Point mutants of a 77-residue minibinder and their modelled interfaces

Target, a dinitrogenase iron-molybdenum cofactor biosynthesis domain-containing protein: MKYKIAVASTDGKVINQHFGRAEVFYIVEADSGGLTFTYEESRKTVPICRGQEHDESQLKAVAAILKDCDYILVSRIGASARAALDQNNIEAFELPGYIEDSIRKLLAYIEVQKSLCGL

Starting binder: PSGAERKRLEARLARINAKLARAMKPFKAFFFAEWFQDDPNASDEDKRRKMRIYLRMMRHIRKLKRQRHRTIMLLNQ

Co-folded model of the target and the binder:
């Protein structure tokens, strides 16, 4: 089984962006065993957080751009943004660091969660 | 299920999901801290304590997920 993962990064190497300030998401496809993952594309977005105020229509637009993703990796994300992503079946994780390391941690977590459903 | 029984089952599912959300937050925090942090200076007692906490959380979550599964199966009859 394969997962589509969006990653908030400025350089395609490190997860270093708050969800609301990200201008690009890198899309990675990973298999359920965590043995391989591949970069697919990047998707540009307009930052949601502009100063002191969240733009809810922009939050919906970003969620729509990422609607085909199962997971999103960011450095930080607020509760309202997390809730909006959850409504679109996108689960967010705050896993800053090298993209490959963070994806391996996520896949390990997913495998544990699947084993907990199996009984 | 009847309309009344469906409402009862939906309420049960909502309660189970709330319990899962409360259990999952500390589990995620513990999981990623353990996986992300490897302390070579941790004593054997510290490692055993962390394992006990981890296993207790996993058993609790597994029980809740089983309850959720059974409730979903009843809704789908």
């Amino acid at each position: 089984m394969k997962y589509k993962i969006a990653v908030a990064s400025t350089d395609g190497k490190v997860i270093n962006q708050h969800f609301g300030r990200a201008e690009v998401f890198y899309i990675v496809e990973a298999d359920s065993g965590g043995l391989t993952f591949t970069y697919e594309e990047s998707r540009k977005t307009v930052p949601i957080c502009r100063g002191q105020e969240h733009d809810e229509s922009q939050l919906k637009a970003v969620a729509a751009i990422l609607k085909d993703c199962d997971y999103i990796l960011v450095s930080r994300i607020g509760a309202s943004a997390r809730a909006a992503l959850d409504q679109n079946n996108i689960e967010a994780f705050e896993l800053p660091g090298y993209i490959e390391d963070s994806i391996r941690k996520l896949l390990a977590y997913i495998e544990v969660q699947k084993s907990l459903c199996g009984l | 299920p009847s309309g009344a029984e469906r409402k009862r089952l939906e309420a049960r599912l909502a309660r189970i999901n709330a319990k899962l959300a409360r259990a999952m937050k500390p589990f995620k925090a513990f999981f990623f801290a353990e996986w992300f942090q490897d302390d070579p200076n941790a004593s054997d007692e510290d490692k055993r304590r962390k394992m006990r906490i981890y296993l207790r959380m996993m058993r609790h979550i597994r029980k809740l997920k089983r309850q959720r599964h059974r409730t979903i199966m009843l809704l789908n009859q």

The site comprised the target's C-terminal helix, from Lys105 to Cys117, the short tail after it, and a neighbouring stretch bearing Glu91, Phe93 and Leu95. In the starting design, the binder's first helix laid Phe27, Phe31 and Phe32 around target Tyr109, while its second helix gathered Met58, Ile61, Arg62 and Lys65 around target Leu116. All structures and binding effects were predicted by computation, and none was measured.

The first mutant, Gln67Met, maintained the predicted affinity of the starting design. Position 67 lay on the binder's second helix, where neither glutamine nor methionine made a lasting contact with the target, so the added hydrophobicity presumably had nothing to act on. The starting sequence remained the working design, the best so far and the parent of the next mutant.

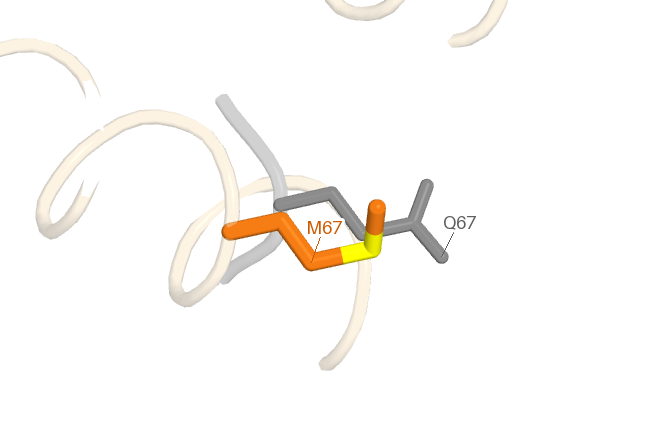
Gln67Met, with the old side chain gray and the new one orange; target residues, blue in close-ups, are too distant to appear here. Here and below, any dashes link polar atoms that lie close in one sampled model; the discussion ignores those that don't recur across predictions.

Phe27Thr was predicted to leave the binder about as potent as the working design. On the first helix, Phe27 had rested against target Tyr109 and Val112, whereas threonine engaged neither, and the binder shifted. Binder Met24 left target Gln113, and binder Ile61 and Arg62 left target Leu116. In exchange, binder Trp35 reached target Val112, and binder Tyr54 met target Leu116 and hydrogen-bonded to Gln113. These gains may have offset the losses. The mutation was not kept.

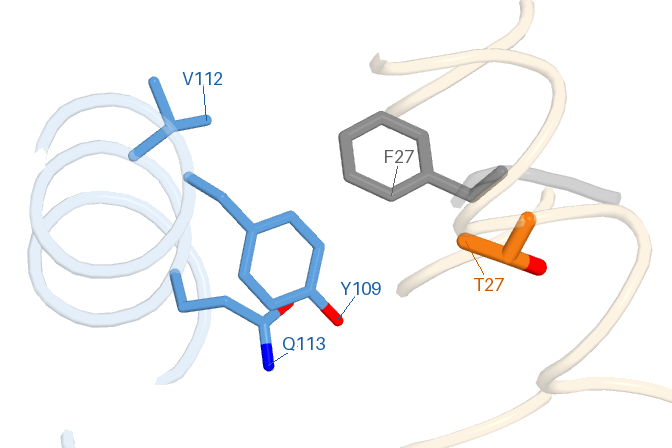
Phe27Thr with target Tyr109, Val112 and Gln113.

With Trp35Val on the binder, computed binding was flat against the working design. The indole on the first helix had touched target Lys105 and Ala108, and the much shorter valine lost both, which suggested that they contributed little. Tryptophan stayed.

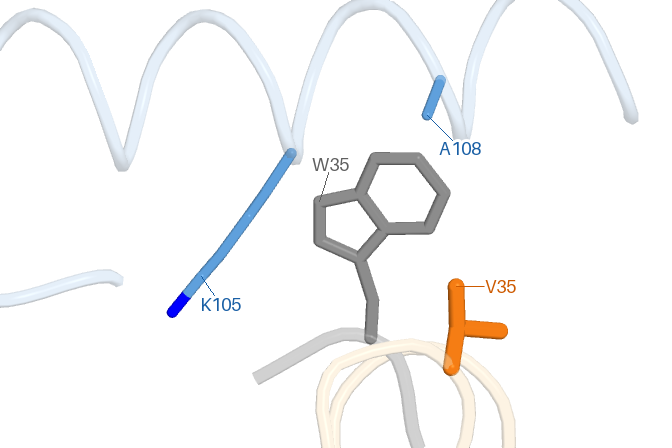
Trp35Val beside target Lys105 and Ala108.

Following Met58Thr, predicted binding was greatly enhanced. This second-helix position lay against target Leu116 both before and after, and the only other change was that binder Arg66 parted from target Leu119. A compact side chain may have suited the space beside the leucine better than a long, flexible one, but the contacts did not explain so large a gain. Met58Thr entered the working design.

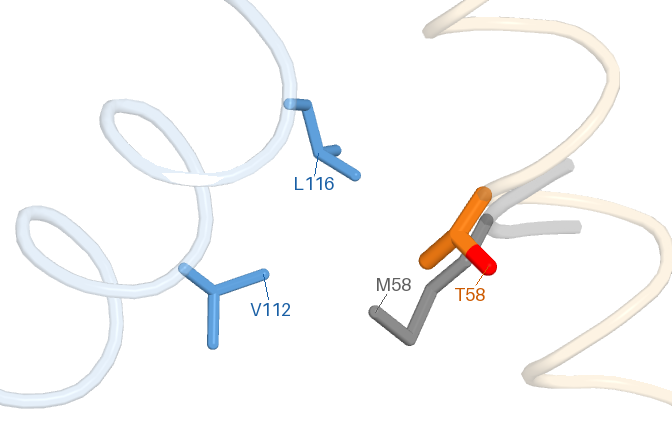
Met58Thr with target Val112 and Leu116.

Ile61Leu maintained the modelled affinity of the new working design. Both isomers reached target Leu116 from the second helix, so moving the branch point of an aliphatic side chain of this size appeared to matter little. Isoleucine was retained.

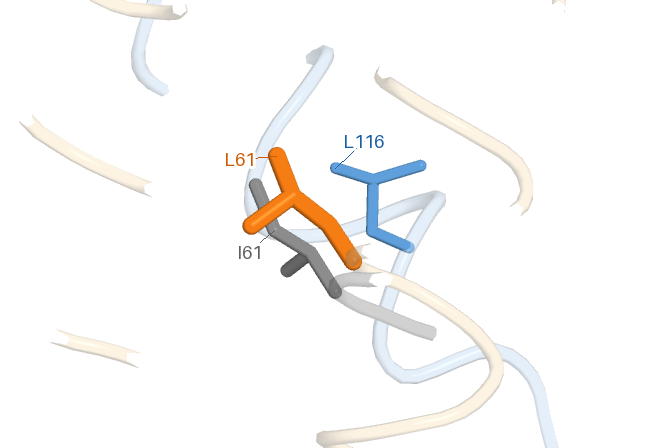
Ile61Leu next to target Leu116.

Lys28Tyr was predicted to render the binder less potent. From the first helix, Lys28 had formed a salt bridge with target Glu91 and lain along Phe93 and Tyr109, although it also sat near the like charge of target Arg82. Tyrosine preserved the contacts with the aromatic rings but gave up the charge. The salt bridge was probably worth more than any relief from repulsion, and lysine was kept.

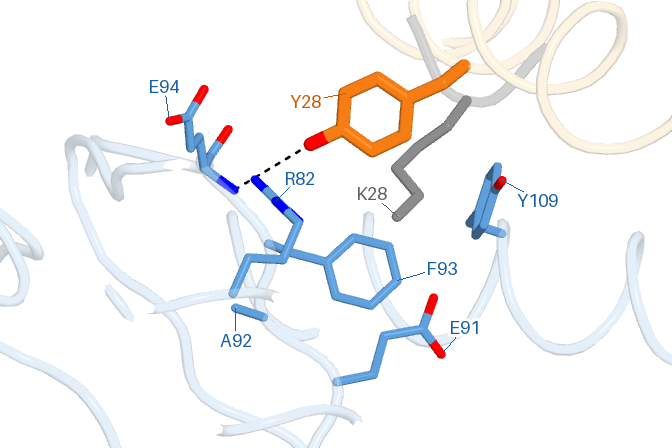
Lys28Tyr among target residues including Arg82, Glu91, Phe93 and Tyr109.

With Phe32Trp, computed binding fell far below that of the working design. Phe32, on the first helix, had nestled among target Phe93, Leu95, Lys105 and Tyr109, between the strand and the helix. The mutant could not be placed on the target with confidence, so its contacts were unknown. The indole may simply have been too large for this recess, and it was discarded.

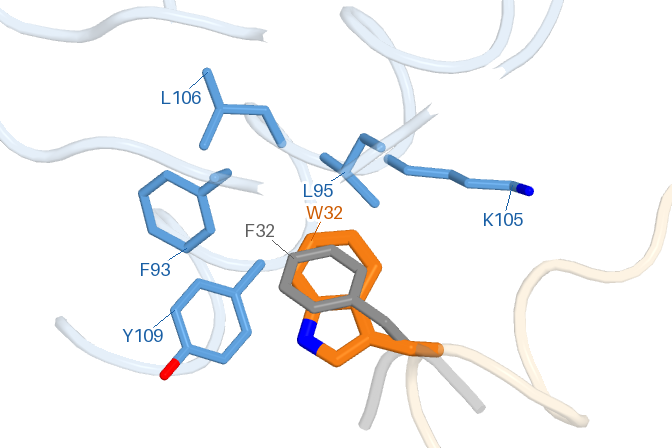
Phe32Trp with target Phe93, Leu95, Lys105, Leu106 and Tyr109.

Following Phe32Tyr, predicted binding was sharply reduced. The binder adopted a different orientation, in which the tyrosine only grazed target Tyr109 and the other contacts of Phe32 were gone. Tyrosine differs from phenylalanine by a single hydroxyl, which suggested that this largely nonpolar recess accepted added length or polarity poorly. Phenylalanine stayed.

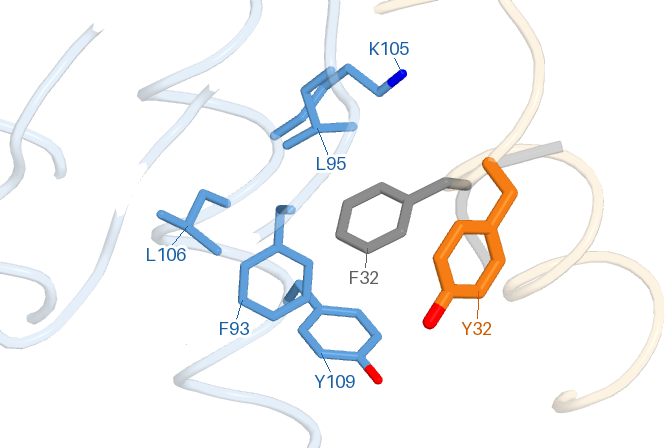
Phe32Tyr amid target Phe93, Leu95, Lys105, Leu106 and Tyr109.

Phe36Ala improved the modelled affinity for the target. Near the end of the first helix, Phe36 had leaned on target Lys105 and Ala108. Alanine kept only the lysine contact, but binder Phe32 now also reached target Leu106. Removing a bulky ring one turn away may have let Phe32 settle more deeply. Phe36Ala joined Met58Thr in the working design.

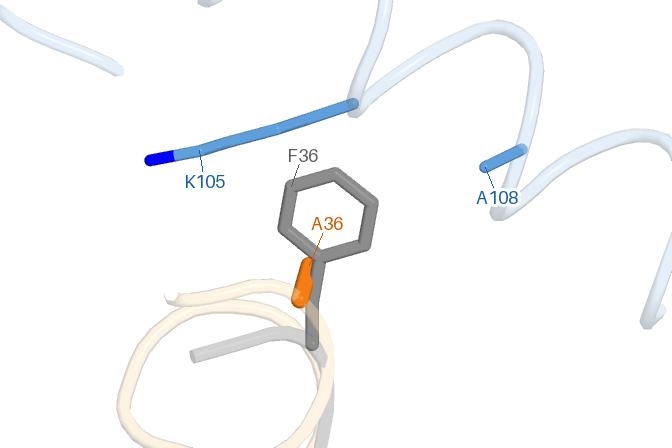
Phe36Ala beside target Lys105 and Ala108.

Phe27Tyr was predicted to make the binder far less potent than the working design. The ring still met target Tyr109 but no longer Val112. Binder Met24 lost its contact with target Gln113, binder Lys65 lost its hydrogen bond to that residue's backbone, and binder Lys28 was no longer close to target Arg82. Since threonine had been tolerated here in the starting design, a poorly accommodated hydroxyl at the ring's tip was a likelier cause than the missing valine contact alone. The mutation was dropped.

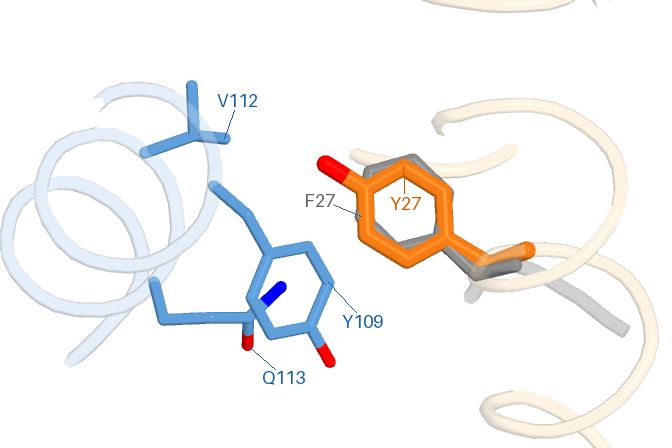
Phe27Tyr with target Tyr109, Val112 and Gln113.

With Ile61Trp on the binder, computed binding was down steeply. Tryptophan still touched target Leu116, but its neighbours rearranged. Binder Arg62 lost both target Leu116 and a hydrogen bond to the Ser115 backbone, while binder Lys65 moved its backbone hydrogen bond from target Gln113 to Ser115 and came against Gly118. Given that leucine had been tolerated, the bulk of the indole probably disturbed the seating of the second helix. Isoleucine remained.

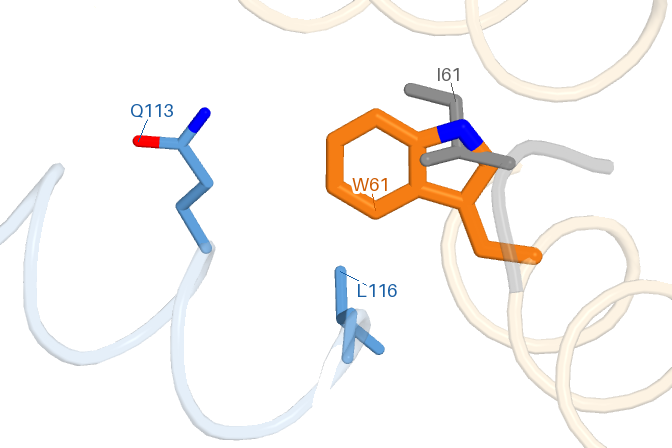
Ile61Trp near target Gln113 and Leu116.

Following Met24Asn, predicted binding was enhanced. Methionine on the first helix had merely rested against target Gln113, whereas asparagine formed a hydrogen bond with it. An amide can both donate and accept hydrogen bonds, which plausibly made it a better partner for glutamine. The working design became Met24Asn + Phe36Ala + Met58Thr.

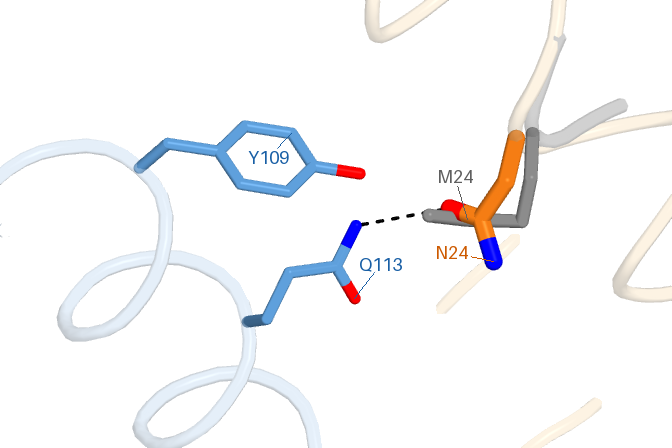
Met24Asn with target Tyr109 and Gln113.

Phe32Ala greatly worsened the modelled affinity. The phenyl ring had contacted target Phe93, Leu95, Lys105, Leu106 and Tyr109, and alanine reached only Leu95. A new hydrogen bond from binder Lys28 to the backbone of target Ala92 did not make up the difference. Together with the tryptophan and tyrosine mutants, this implied a recess that needed filling and closely matched phenylalanine, which was retained.

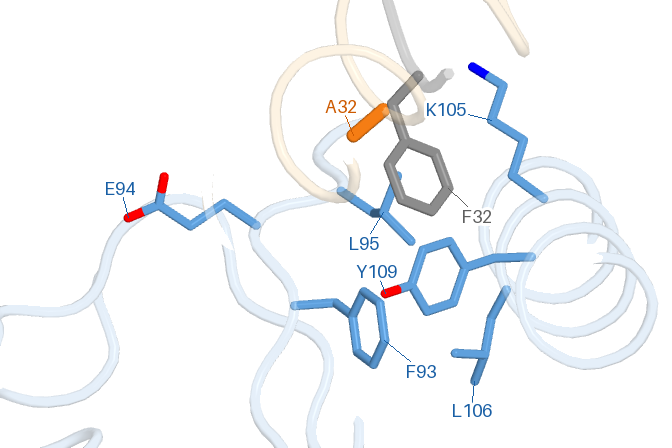
Phe32Ala among target residues including Phe93, Leu95, Lys105, Leu106 and Tyr109.

Arg66Lys was expected from the model to leave binding potency about the same. Arginine on the second helix had only brushed target Gly118, and lysine lay against Leu119 instead. Both belonged to the target's terminal tail, where contacts seemed to count for little. The mutation was not carried forward.

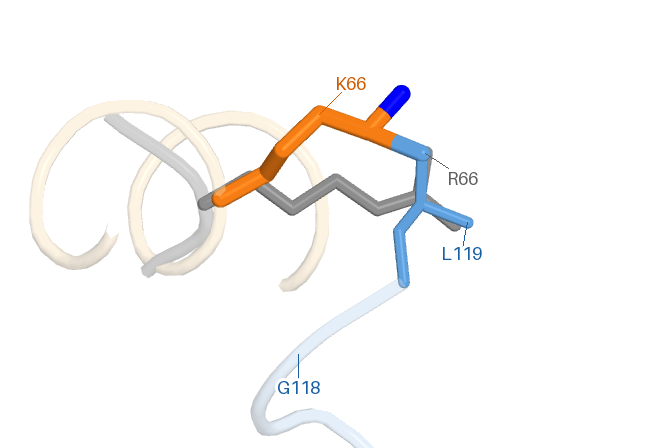
Arg66Lys beside target Gly118 and Leu119.

With Lys65Ser, computed binding stayed level with the working design. Lysine on the second helix had hydrogen-bonded to the side chain and backbone of target Gln113 and lain across Leu116 and Cys117. Serine replaced all this with a hydrogen bond to the backbone of target Leu116, and binder Tyr54 lost touch with target Val112. The new bond may have compensated, or the lysine contributed less than its contacts suggested. The working design kept Lys65.

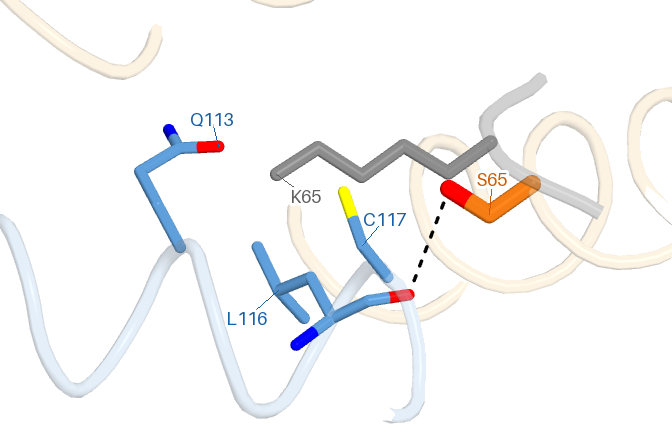
Lys65Ser with target Gln113, Leu116 and Cys117.

Following Tyr54Ser, predicted binding was reduced. The tyrosine on the second helix had covered target Val112, whereas serine made no persistent contact. Binder Trp35 came against that valine but did not restore the predicted affinity. A small polar side chain was probably a poor replacement for a ring beside this nonpolar surface, and it was not adopted.

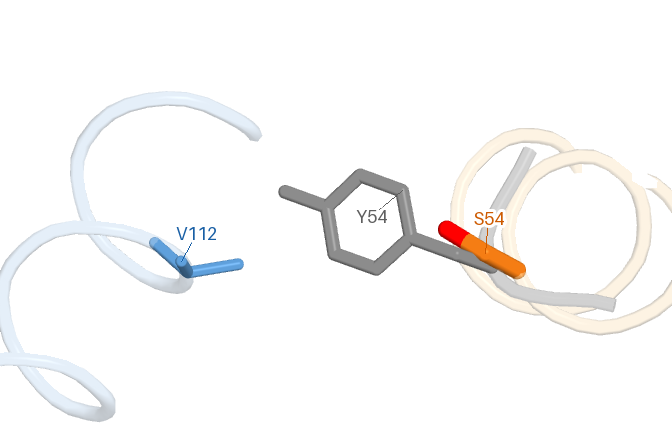
Tyr54Ser and target Val112.

Gln37Glu maintained the modelled affinity. In the binder's loop, glutamine had made only glancing contact with target Lys105, and glutamate formed a salt bridge with it. Ion pairs at an interface edge often gain little over their interactions with water, which may be why this one brought no clear benefit. Glutamine was kept.

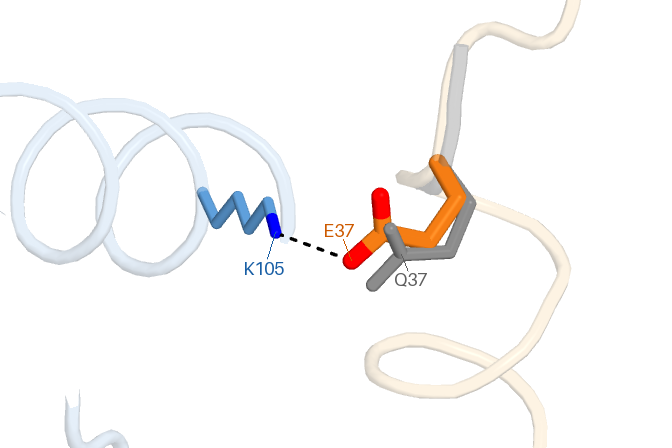
Gln37Glu next to target Lys105.

Tyr54Ile was predicted to render the binder less potent than the working design. Like serine, isoleucine failed to hold the contact with target Val112, so hydrophobicity alone appeared insufficient, and the reach or shape of the ring may have mattered. That contact was unlikely to be the whole explanation, because Lys65Ser had lost it without a clear penalty. Tyrosine stayed.

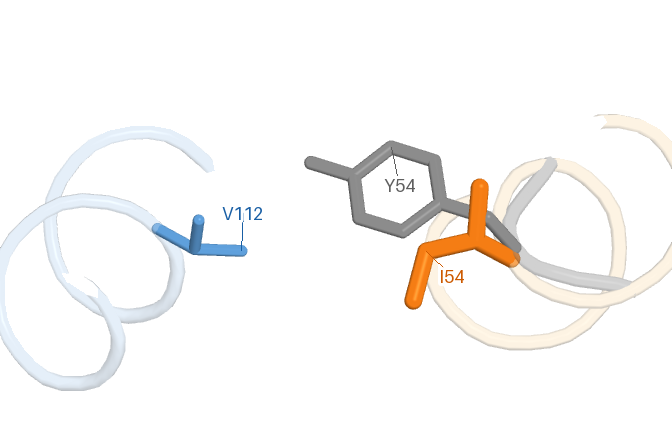
Tyr54Ile and target Val112.

With Asn24Gln on the binder, computed binding was essentially flat. Glutamine preserved the hydrogen bond to target Gln113 despite its extra methylene, suggesting that the amide mattered more than the exact length of the side chain. Asparagine was retained.

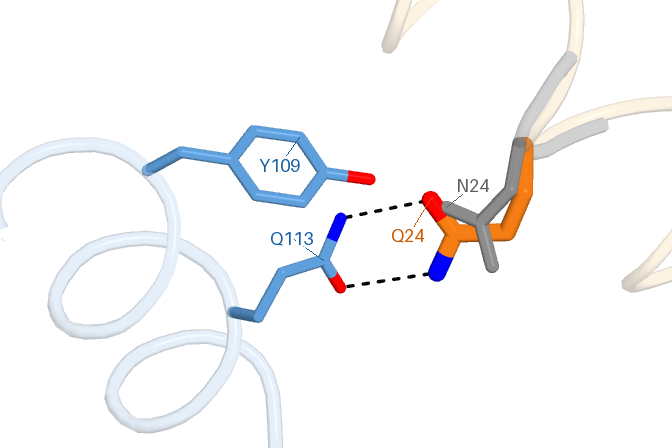
Asn24Gln with target Tyr109 and Gln113.

The best design overall was Met24Asn + Phe36Ala + Met58Thr, which had a confidently modelled interface and was predicted to bind far better than the starting design. Its sequence was: PSGAERKRLEARLARINAKLARANKPFKAFFFAEWAQDDPNASDEDKRRKMRIYLRMTRHIRKLKRQRHRTIMLLNQ

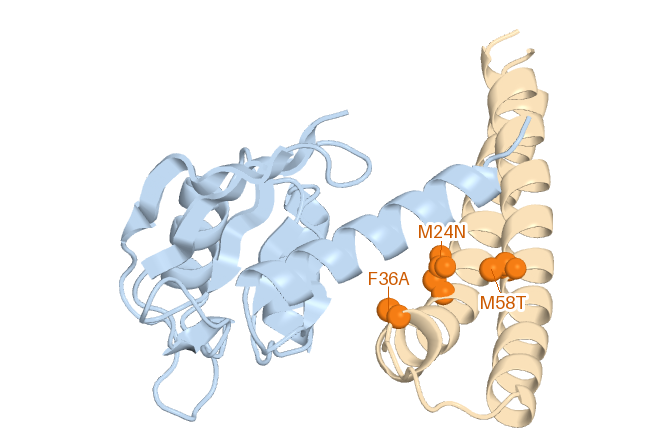
The final complex, with the target pale blue, the binder pale orange and the side chains that differ from the start shown as orange spheres.

Taken together, the predictions favored a binder anchored by phenylalanine at position 32, in the recess formed by target Phe93, Leu95, Lys105, Leu106 and Tyr109. The larger, more polar and smaller replacements tried there all fared much worse. Binder Phe27 and Phe31 flanked target Tyr109, although threonine could replace the former with a shift in pose and the latter was never varied. Around this core, the models preferred lysine at binder position 28 to pair with target Glu91, an amide at 24 to hydrogen-bond with target Gln113, tyrosine at 54 over target Val112, and a small side chain at 36.

Around target Leu116, the predictions favored compact threonine at binder position 58 and a medium-sized aliphatic residue at 61, with binder Arg62 and Lys65 completing the contact. The substitutions tried at binder positions 35, 37, 65, 66 and 67 made little difference, even when they added a salt bridge. The changes to avoid, on these predictions, were replacing binder Phe32, adding a hydroxyl to the ring at 27, placing a bulky aromatic at 61, and giving up the charge at 28 or the tyrosine at 54.